A tyrosine on a helix stood in the middle of the site, with leucine, threonine and cysteine for neighbors and further aromatic rings on the nearby strand and loops. This surface belonged to the UPF0102 protein IAA08_12695 from Eubacteriales, and the binder set against it was a nanobody of 115 residues. The structures were modeled, and every effect on binding described here is a prediction drawn from them, not a measurement.

The target sequence, possibly one domain of the protein, was: MGKESYESGKFYERQAVLWLKERGYEILEQNFRSPFGEIDIIARQKSQIVFVEVKYRSGNKWGTPQEAVTRQKKRRISNTALYYMTCYCKEKDRQCRFDVLCTDGKEMTLYKNAFDYCGIQSFF

The starting nanobody was: QVQLQESGGGLVQAGGSLRLSCAASGSTSWSQANTWYRQAPGKQREWVATMIPYGYTIYASSVEGRFTLSRDNAKNTVYLQMNSLKPEDTAVYYCNLPTLRGDYWGQGTQVTVSS

The two are predicted to dock like this:
Amino acid sequence: MGKESYESGKFYERQAVLWLKERGYEILEQNFRSPFGEIDIIARQKSQIVFVEVKYRSGNKWGTPQEAVTRQKKRRISNTALYYMTCYCKEKDRQCRFDVLCTDGKEMTLYKNAFDYCGIQSFF
Amino acid sequence: QVQLQESGGGLVQAGGSLRLSCAASGSTSWSQANTWYRQAPGKQREWVATMIPYGYTIYASSVEGRFTLSRDNAKNTVYLQMNSLKPEDTAVYYCNLPTLRGDYWGQGTQVTVSS
């Protein structure tokens, strides 16, 4: 019954990294923090930067992939992505997207473009 | 190697203003964020405001509208203008330059707001 502990979340994030690597993603950062939020995984697919939120579902389905991440969480991820892109990304016109990677512990499903940037500026 | 030095703290009455400075020496660039944190006695350090590249600024809700970040590129200095100060703003204020390998911190400057 401790499926939602911090340690369980860390386990699924590590599994998500492996899953993405197997599919040709380059992992750039794990648990990237800004003063205003955190992004579970920052990856690259070809020329695109991909910001990934990992969600664990213990046998129950949440709503749509978009509903799996609250509006407030989307804003924190968006602002942290802006922070990453402006401070650490060397290439100016680099494209990005926001994905949600859902897992039930056995399977993983990547929902690409699960939500749009909703941070403090229309940077993207 | 980067060194950060805060200045501008002091004692001020509620409703007053102070301007904090964070001067950076060593290898810095305008492509890095500059962040202010504060820590009141017995409390955890709390984020106040961040200036990221291209002049974008982000503020904690508790200070938004009262505090303003600015930068003087020639002096390699970031300023935190603090207006309409409240006793709750009393804290040691720290300048911070975050990096992927770890953060640089100043020594802090005390701000005390009397009622």

Numbering runs sequentially along each chain and follows no antibody scheme. The central tyrosine was the target's Tyr83, and the binder's Ala33, in CDR1, rested against it. CDR2 supplied much of the interface: Ile52, Pro53 and Tyr54 covered the target's helix between Leu82 and Cys87, while Thr50 and Ile58 met the target's loop residue Phe36. Framework Trp47 lay on the target's Pro35 and Phe36, and Leu100 of CDR3 reached its Phe32 and Tyr88. Each variant carried one substitution in the binder and was compared with the baseline, the best design up to that point.

Y56A removed a CDR2 ring that had rested on Gln121 and Phe123, near the target's C terminus. In the Y56A variant, predicted recognition of the target was poorer. The complex could not be modeled with confidence, so no new contacts could be assigned. A methyl group probably could not span the distance that the ring had covered.

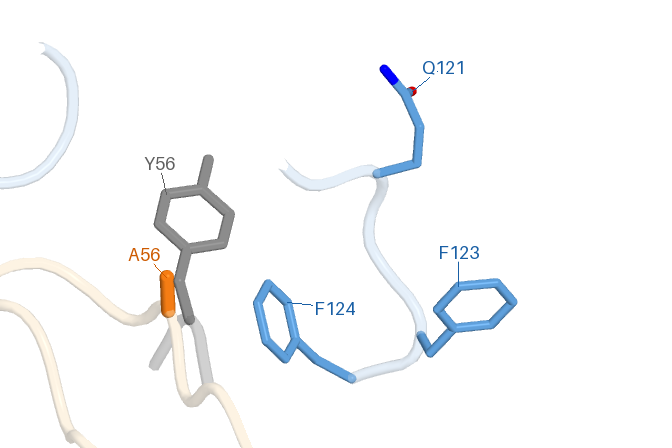
Y56A is shown near the target's Gln121, Phe123 and Phe124, with the old side chain in gray, the new one in orange and target residues in blue. These views use one predicted model apiece and draw its polar contacts as dashes; the discussion ignores those that don't recur across predictions.

A33M lengthened the small CDR1 side chain that sat against the target's Tyr83. Looking at A33M, the computed binding verdict was strongly unfavorable, and no reliable binding geometry emerged. Methionine is nonpolar and often suits an aromatic partner, so size was the likelier problem: where alanine already reached the ring, extra atoms may have held the proteins apart.

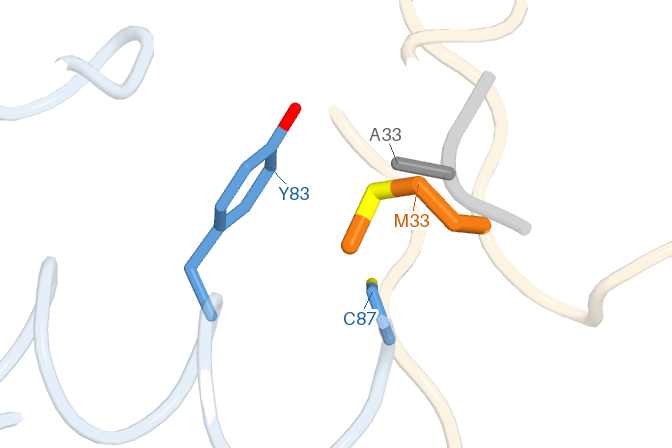
A33M is shown with the target's Tyr83 and Cys87.

Y56R put a long, positively charged side chain in place of the tyrosine that touched the target's Gln121 and Phe123. This variant was predicted to be a much weaker binder than the baseline, and its placement on the target was uncertain. Arginine can stack on aromatic rings, but it is flexible and costly to strip of water. Length alone evidently did not replace the tyrosine.

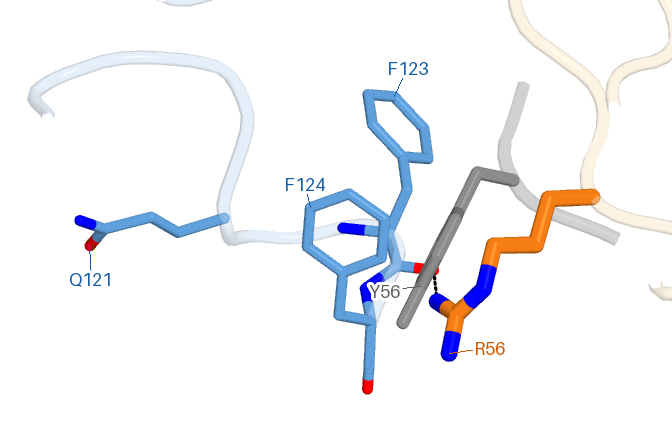
Y56R is shown with the target's Gln121, Phe123 and Phe124.

Y56S kept a hydroxyl at the same position but dropped the ring that had met the target's Gln121 and Phe123. In the Y56S variant, the modeled interaction with the target was weakened, again without a dependable pose. Taken with alanine and arginine, serine suggested that the broad aromatic face was what made Tyr56 useful.

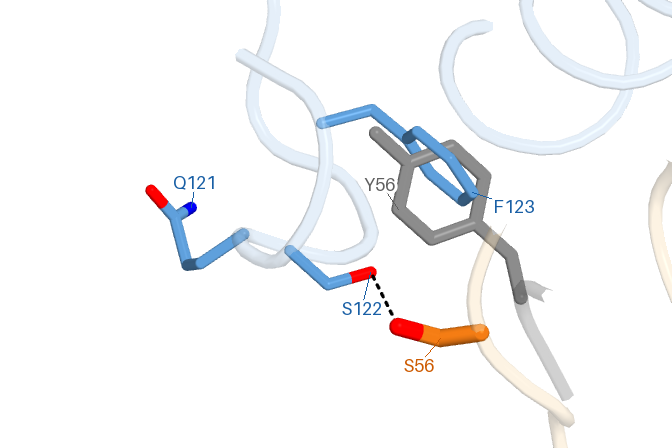
Y56S is shown with the target's Gln121, Ser122 and Phe123.

T57H changed the next residue of CDR2, a threonine that only grazed the target's Ile120. Predicted recognition of the target was much poorer in this variant, and the model settled on no convincing arrangement. So slight an original contact did not explain the loss. Threonine's branched side chain favors an extended backbone, and it may have helped to orient its neighbors Tyr56 and Ile58.

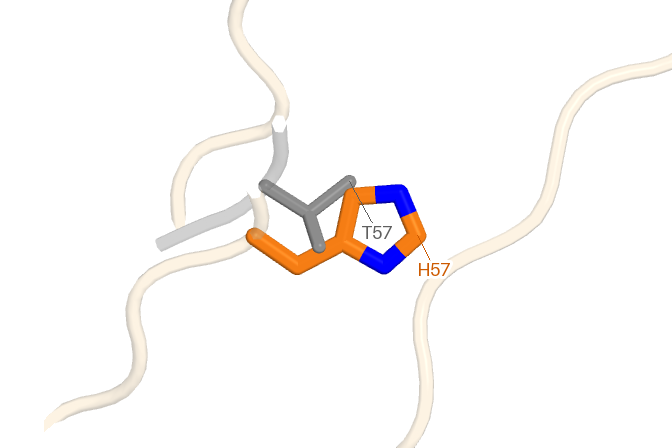
T57H is shown, with no target residue close enough to be drawn.

T35L replaced a CDR1 threonine that lightly brushed the target's Pro35. The computed verdict on binding was strongly unfavorable, and the complex had no trustworthy pose. Leucine is larger and lacks the hydroxyl, so it may have crowded the interface or disturbed the nanobody's own packing. The starting design remained the baseline.

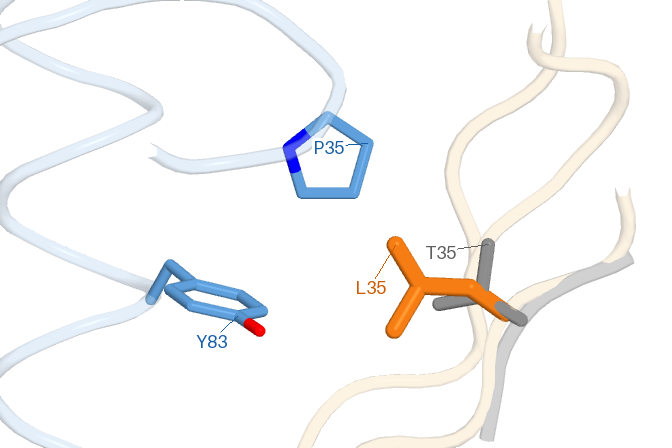
T35L is shown near the target's Pro35 and Tyr83, with the variant laid onto the earlier design's pose.

S31R introduced arginine in CDR1, where serine had made only glancing contact with the target's Thr86 and Cys87. The S31R variant was predicted to be a stronger binder than the baseline. Arg31 itself merely skimmed Cys87, so its own contacts did not account for the gain, but the interface shifted elsewhere. The binder's Thr35 now packed against the target's Pro35, Ile58 reached the target's Asn79, and Tyr56 gained the target's Thr86 while leaving Gln121. The substitution may have favored a slightly different seating of the whole nanobody. It was carried forward as the new baseline.

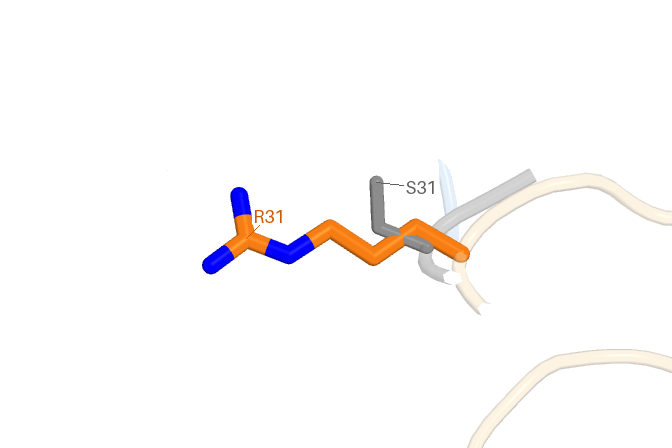
S31R is shown, with no target residue near enough to appear.

I52F placed an aromatic ring at the CDR2 position where isoleucine lay against the target's Leu82, Tyr83 and Cys87. The predicted interaction was greatly weakened, and no well-defined complex was obtained. Phenylalanine preserved the nonpolar character, but its rigid, wider ring probably did not fit a space already bounded by the helix.

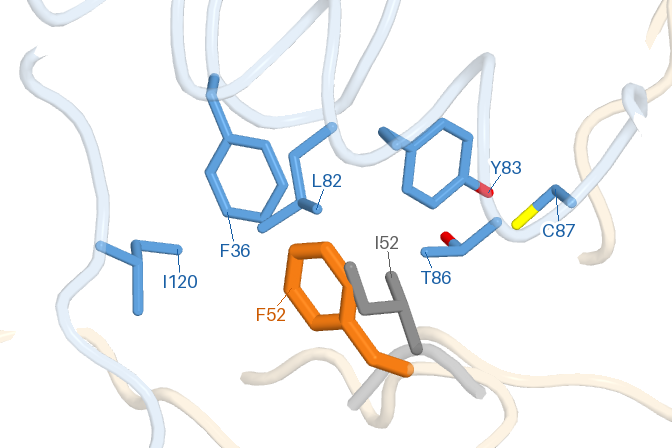
I52F is shown among the target's Phe36, Leu82, Tyr83, Thr86, Cys87 and Ile120.

L100T shortened the CDR3 leucine that touched both Phe32 and Tyr88 of the target. In the L100T variant, modeled recognition was much poorer. Thr100 kept Tyr88 but no longer reached Phe32, and the binder's Pro98 lost the contact it had in the baseline with the target's Tyr83. A smaller, partly polar side chain presumably covered this aromatic patch less well and let the loop shift.

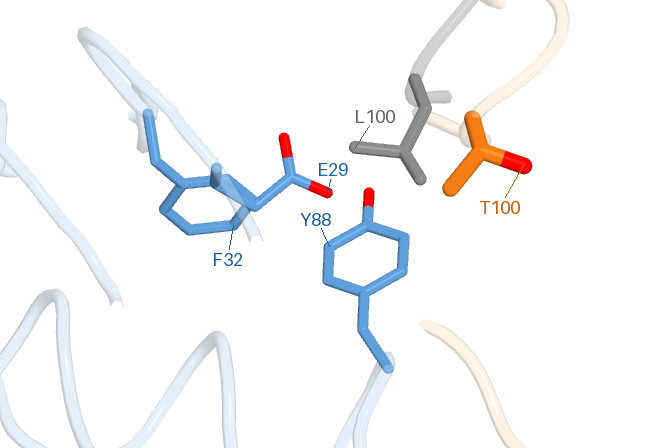
L100T is shown with the target's Glu29, Phe32 and Tyr88.

T99S removed a methyl group from the neighboring CDR3 threonine, which had been in marginal contact with the target's Tyr88. Looking at T99S, the predicted verdict was strongly unfavorable. Ser99 formed a backbone hydrogen bond with Tyr88, while the binder's Tyr56 lost its contact with the target's Thr86. The new hydrogen bond was thus no guarantee of a better interface, and the loss of branching may have loosened the loop.

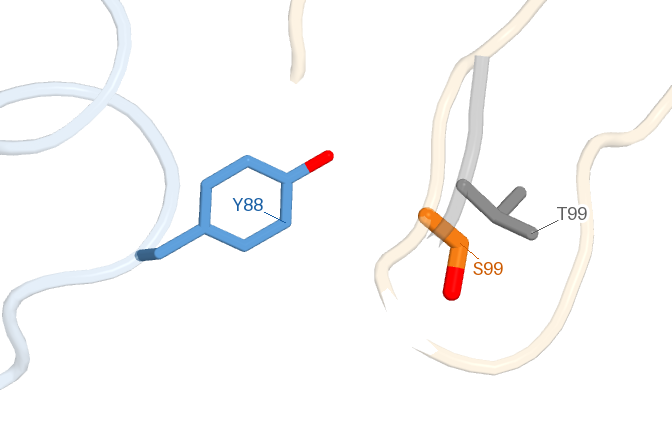
T99S is shown with the target's Tyr88.

A33I set a branched side chain where alanine met the target's Tyr83. This variant was expected to be a far weaker binder than the baseline, and it could not be placed reliably. Flexible methionine and stiffer isoleucine had now fared alike, which supported the inference that there was little room beyond a methyl group.

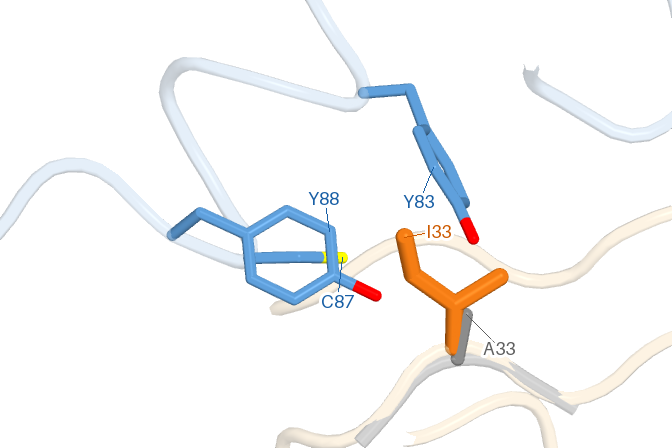
A33I is shown near the target's Tyr83, Cys87 and Tyr88, with the variant laid onto the earlier design's pose.

T99V kept the shape of the threonine at the edge of the target's Tyr88 but exchanged its hydroxyl for a methyl group. The computed interaction with the target was weakened. Val99 still only brushed Tyr88, and the binder's Tyr56 again lost the target's Thr86. The local contacts offered no explanation. Since valine cost less than serine, branching may have mattered most, with the hydroxyl also contributing.

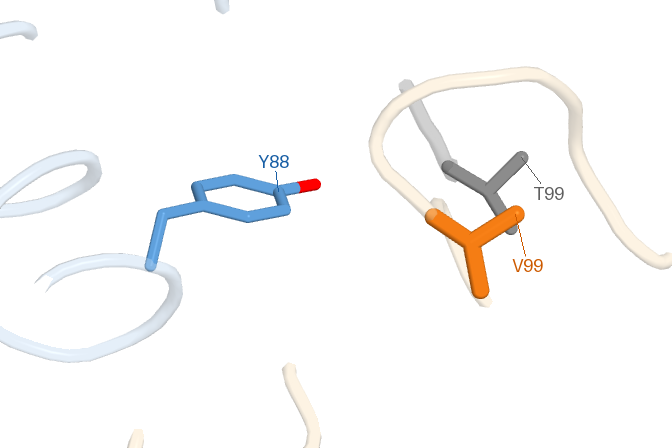
T99V is shown with the target's Tyr88.

R31L exchanged the arginine that skimmed the target's Cys87 for a nonpolar residue. In the R31L variant, predicted recognition was much poorer. Leu31 made no persistent contact with the target, the binder's Ala33 lost Tyr83, and its Ile58 lost Asn79. With serine and leucine both inferior, this peripheral position seemed to favor a side chain that was long as well as polar.

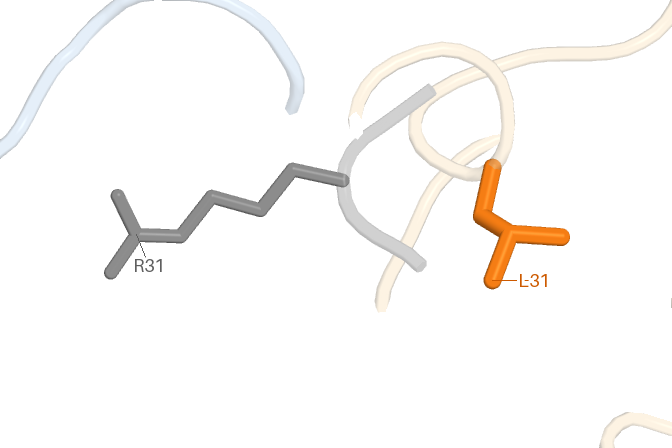
R31L is shown with the old binder laid onto the new pose and no target residue close enough to be drawn.

Y56A was then applied to the baseline containing Arg31, in which the tyrosine lay against the target's Leu82, Thr86, Ile120 and Phe123. The modeled binding verdict was strongly unfavorable, and no credible pose was found. The penalty was larger than in the starting design, plausibly because the ring now bridged the target's helix and its C-terminal loop.

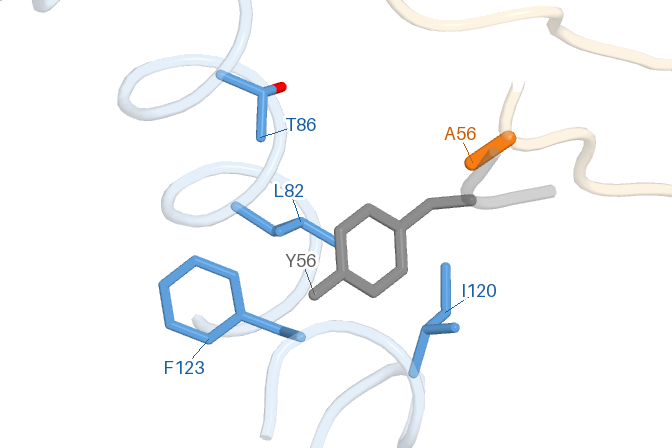
Y56A is shown with the target's Leu82, Thr86, Ile120 and Phe123.

P98Y replaced the CDR3 proline that rested on the target's Tyr83. The P98Y variant was predicted to be a weaker binder than the baseline. Tyr98 packed against the target's Tyr88 and hydrogen-bonded to it, but the Tyr83 contact was gone, and the binder's Leu100 lost the target's Phe32. The new interactions apparently did not repay these losses, and the loop may also have missed proline's constraint on its backbone.

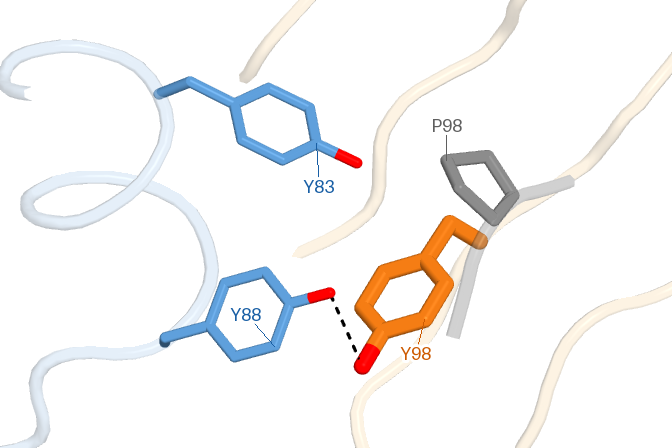
P98Y is shown with the target's Tyr83 and Tyr88.

I58N put an amide in CDR2 where isoleucine had touched the target's Phe36, Asn79 and Ile120. In the I58N variant, the predicted interaction was weakened. Asn58 kept Phe36 and Ile120 but lost Asn79, while the binder's Trp47 lost the target's Pro35 and its Tyr56 lost Phe123. An amide between nonpolar neighbors gives up water without finding good hydrogen-bond partners, which probably made it the poorer fit.

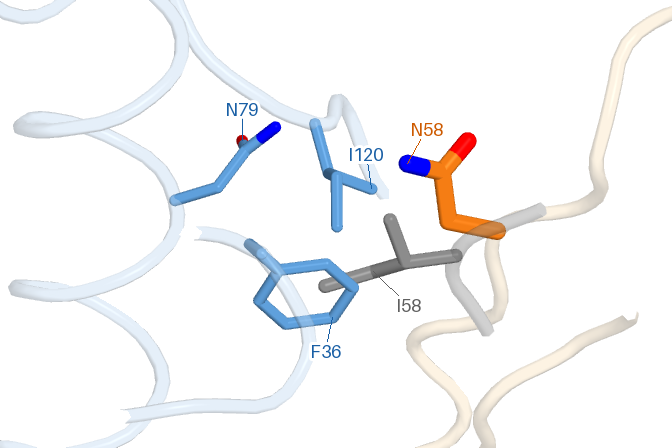
I58N is shown with the target's Phe36, Asn79 and Ile120.

I52L moved the branch point of the side chain that lay on the target's Leu82, Tyr83 and Cys87, without changing its size. Predicted recognition of the target was better in this variant. Leu52 kept Leu82 and Tyr83 and gave up Cys87, so added contact was not the explanation. Together with the result for phenylalanine, this suggested a space suited to a medium aliphatic residue, in which leucine's shape sat more comfortably. The substitution was kept.

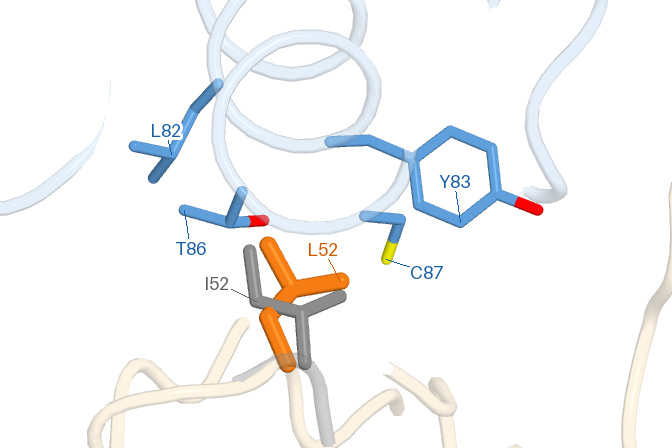
I52L is shown with the target's Leu82, Tyr83, Thr86 and Cys87.

The best design overall therefore combined S31R and I52L. Its predicted binding was far better than that of the starting nanobody, although the interface was modeled with only moderate confidence. In this complex the binder's Arg31 packed against the target's Cys87 and hydrogen-bonded to the backbone of Thr86 and Cys89. Tyr56 lay on the target's Leu82, Thr86, Ile120 and Gln121, and Leu100 touched Tyr88 but no longer Phe32.

Its sequence was: QVQLQESGGGLVQAGGSLRLSCAASGSTSWRQANTWYRQAPGKQREWVATMLPYGYTIYASSVEGRFTLSRDNAKNTVYLQMNSLKPEDTAVYYCNLPTLRGDYWGQGTQVTVSS

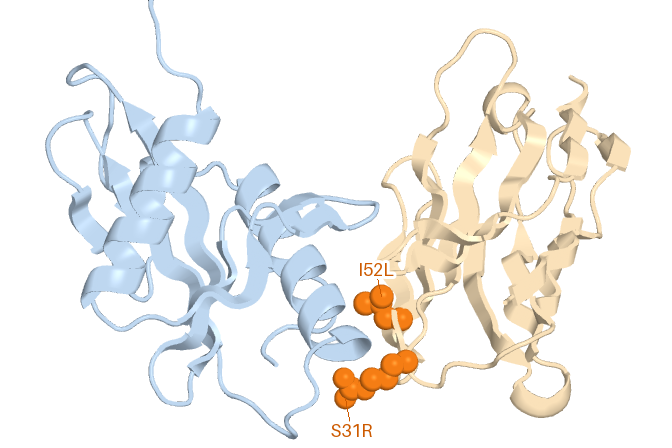
The whole final complex is shown with the target in pale blue, the binder in pale orange and the side chains that differ from the start as orange spheres.

For this target, the predictions favored a closely fitted, mostly nonpolar cover over the helix around Tyr83 and the adjacent Phe36 loop. On the binder, that meant a small alanine at 33, leucine at 52 and proline at 98 around the central tyrosine, an aromatic ring at 56 between the helix and the C-terminal loop, isoleucine at 58 against Phe36 and Ile120, and leucine at 100 against Tyr88. Trp47, Thr50, Pro53 and Tyr54 also carried the interface but were never varied. At the rim, the models preferred arginine at 31, within reach of the target's backbone at the end of the helix, and the original threonines at 35, 57 and 99, however light their contacts. They disfavored added bulk at 33, 35 and 52, loss of the ring at 56, polar residues at 58 and 100, and CDR3 changes that gained a hydrogen bond to Tyr88 at the expense of packing elsewhere.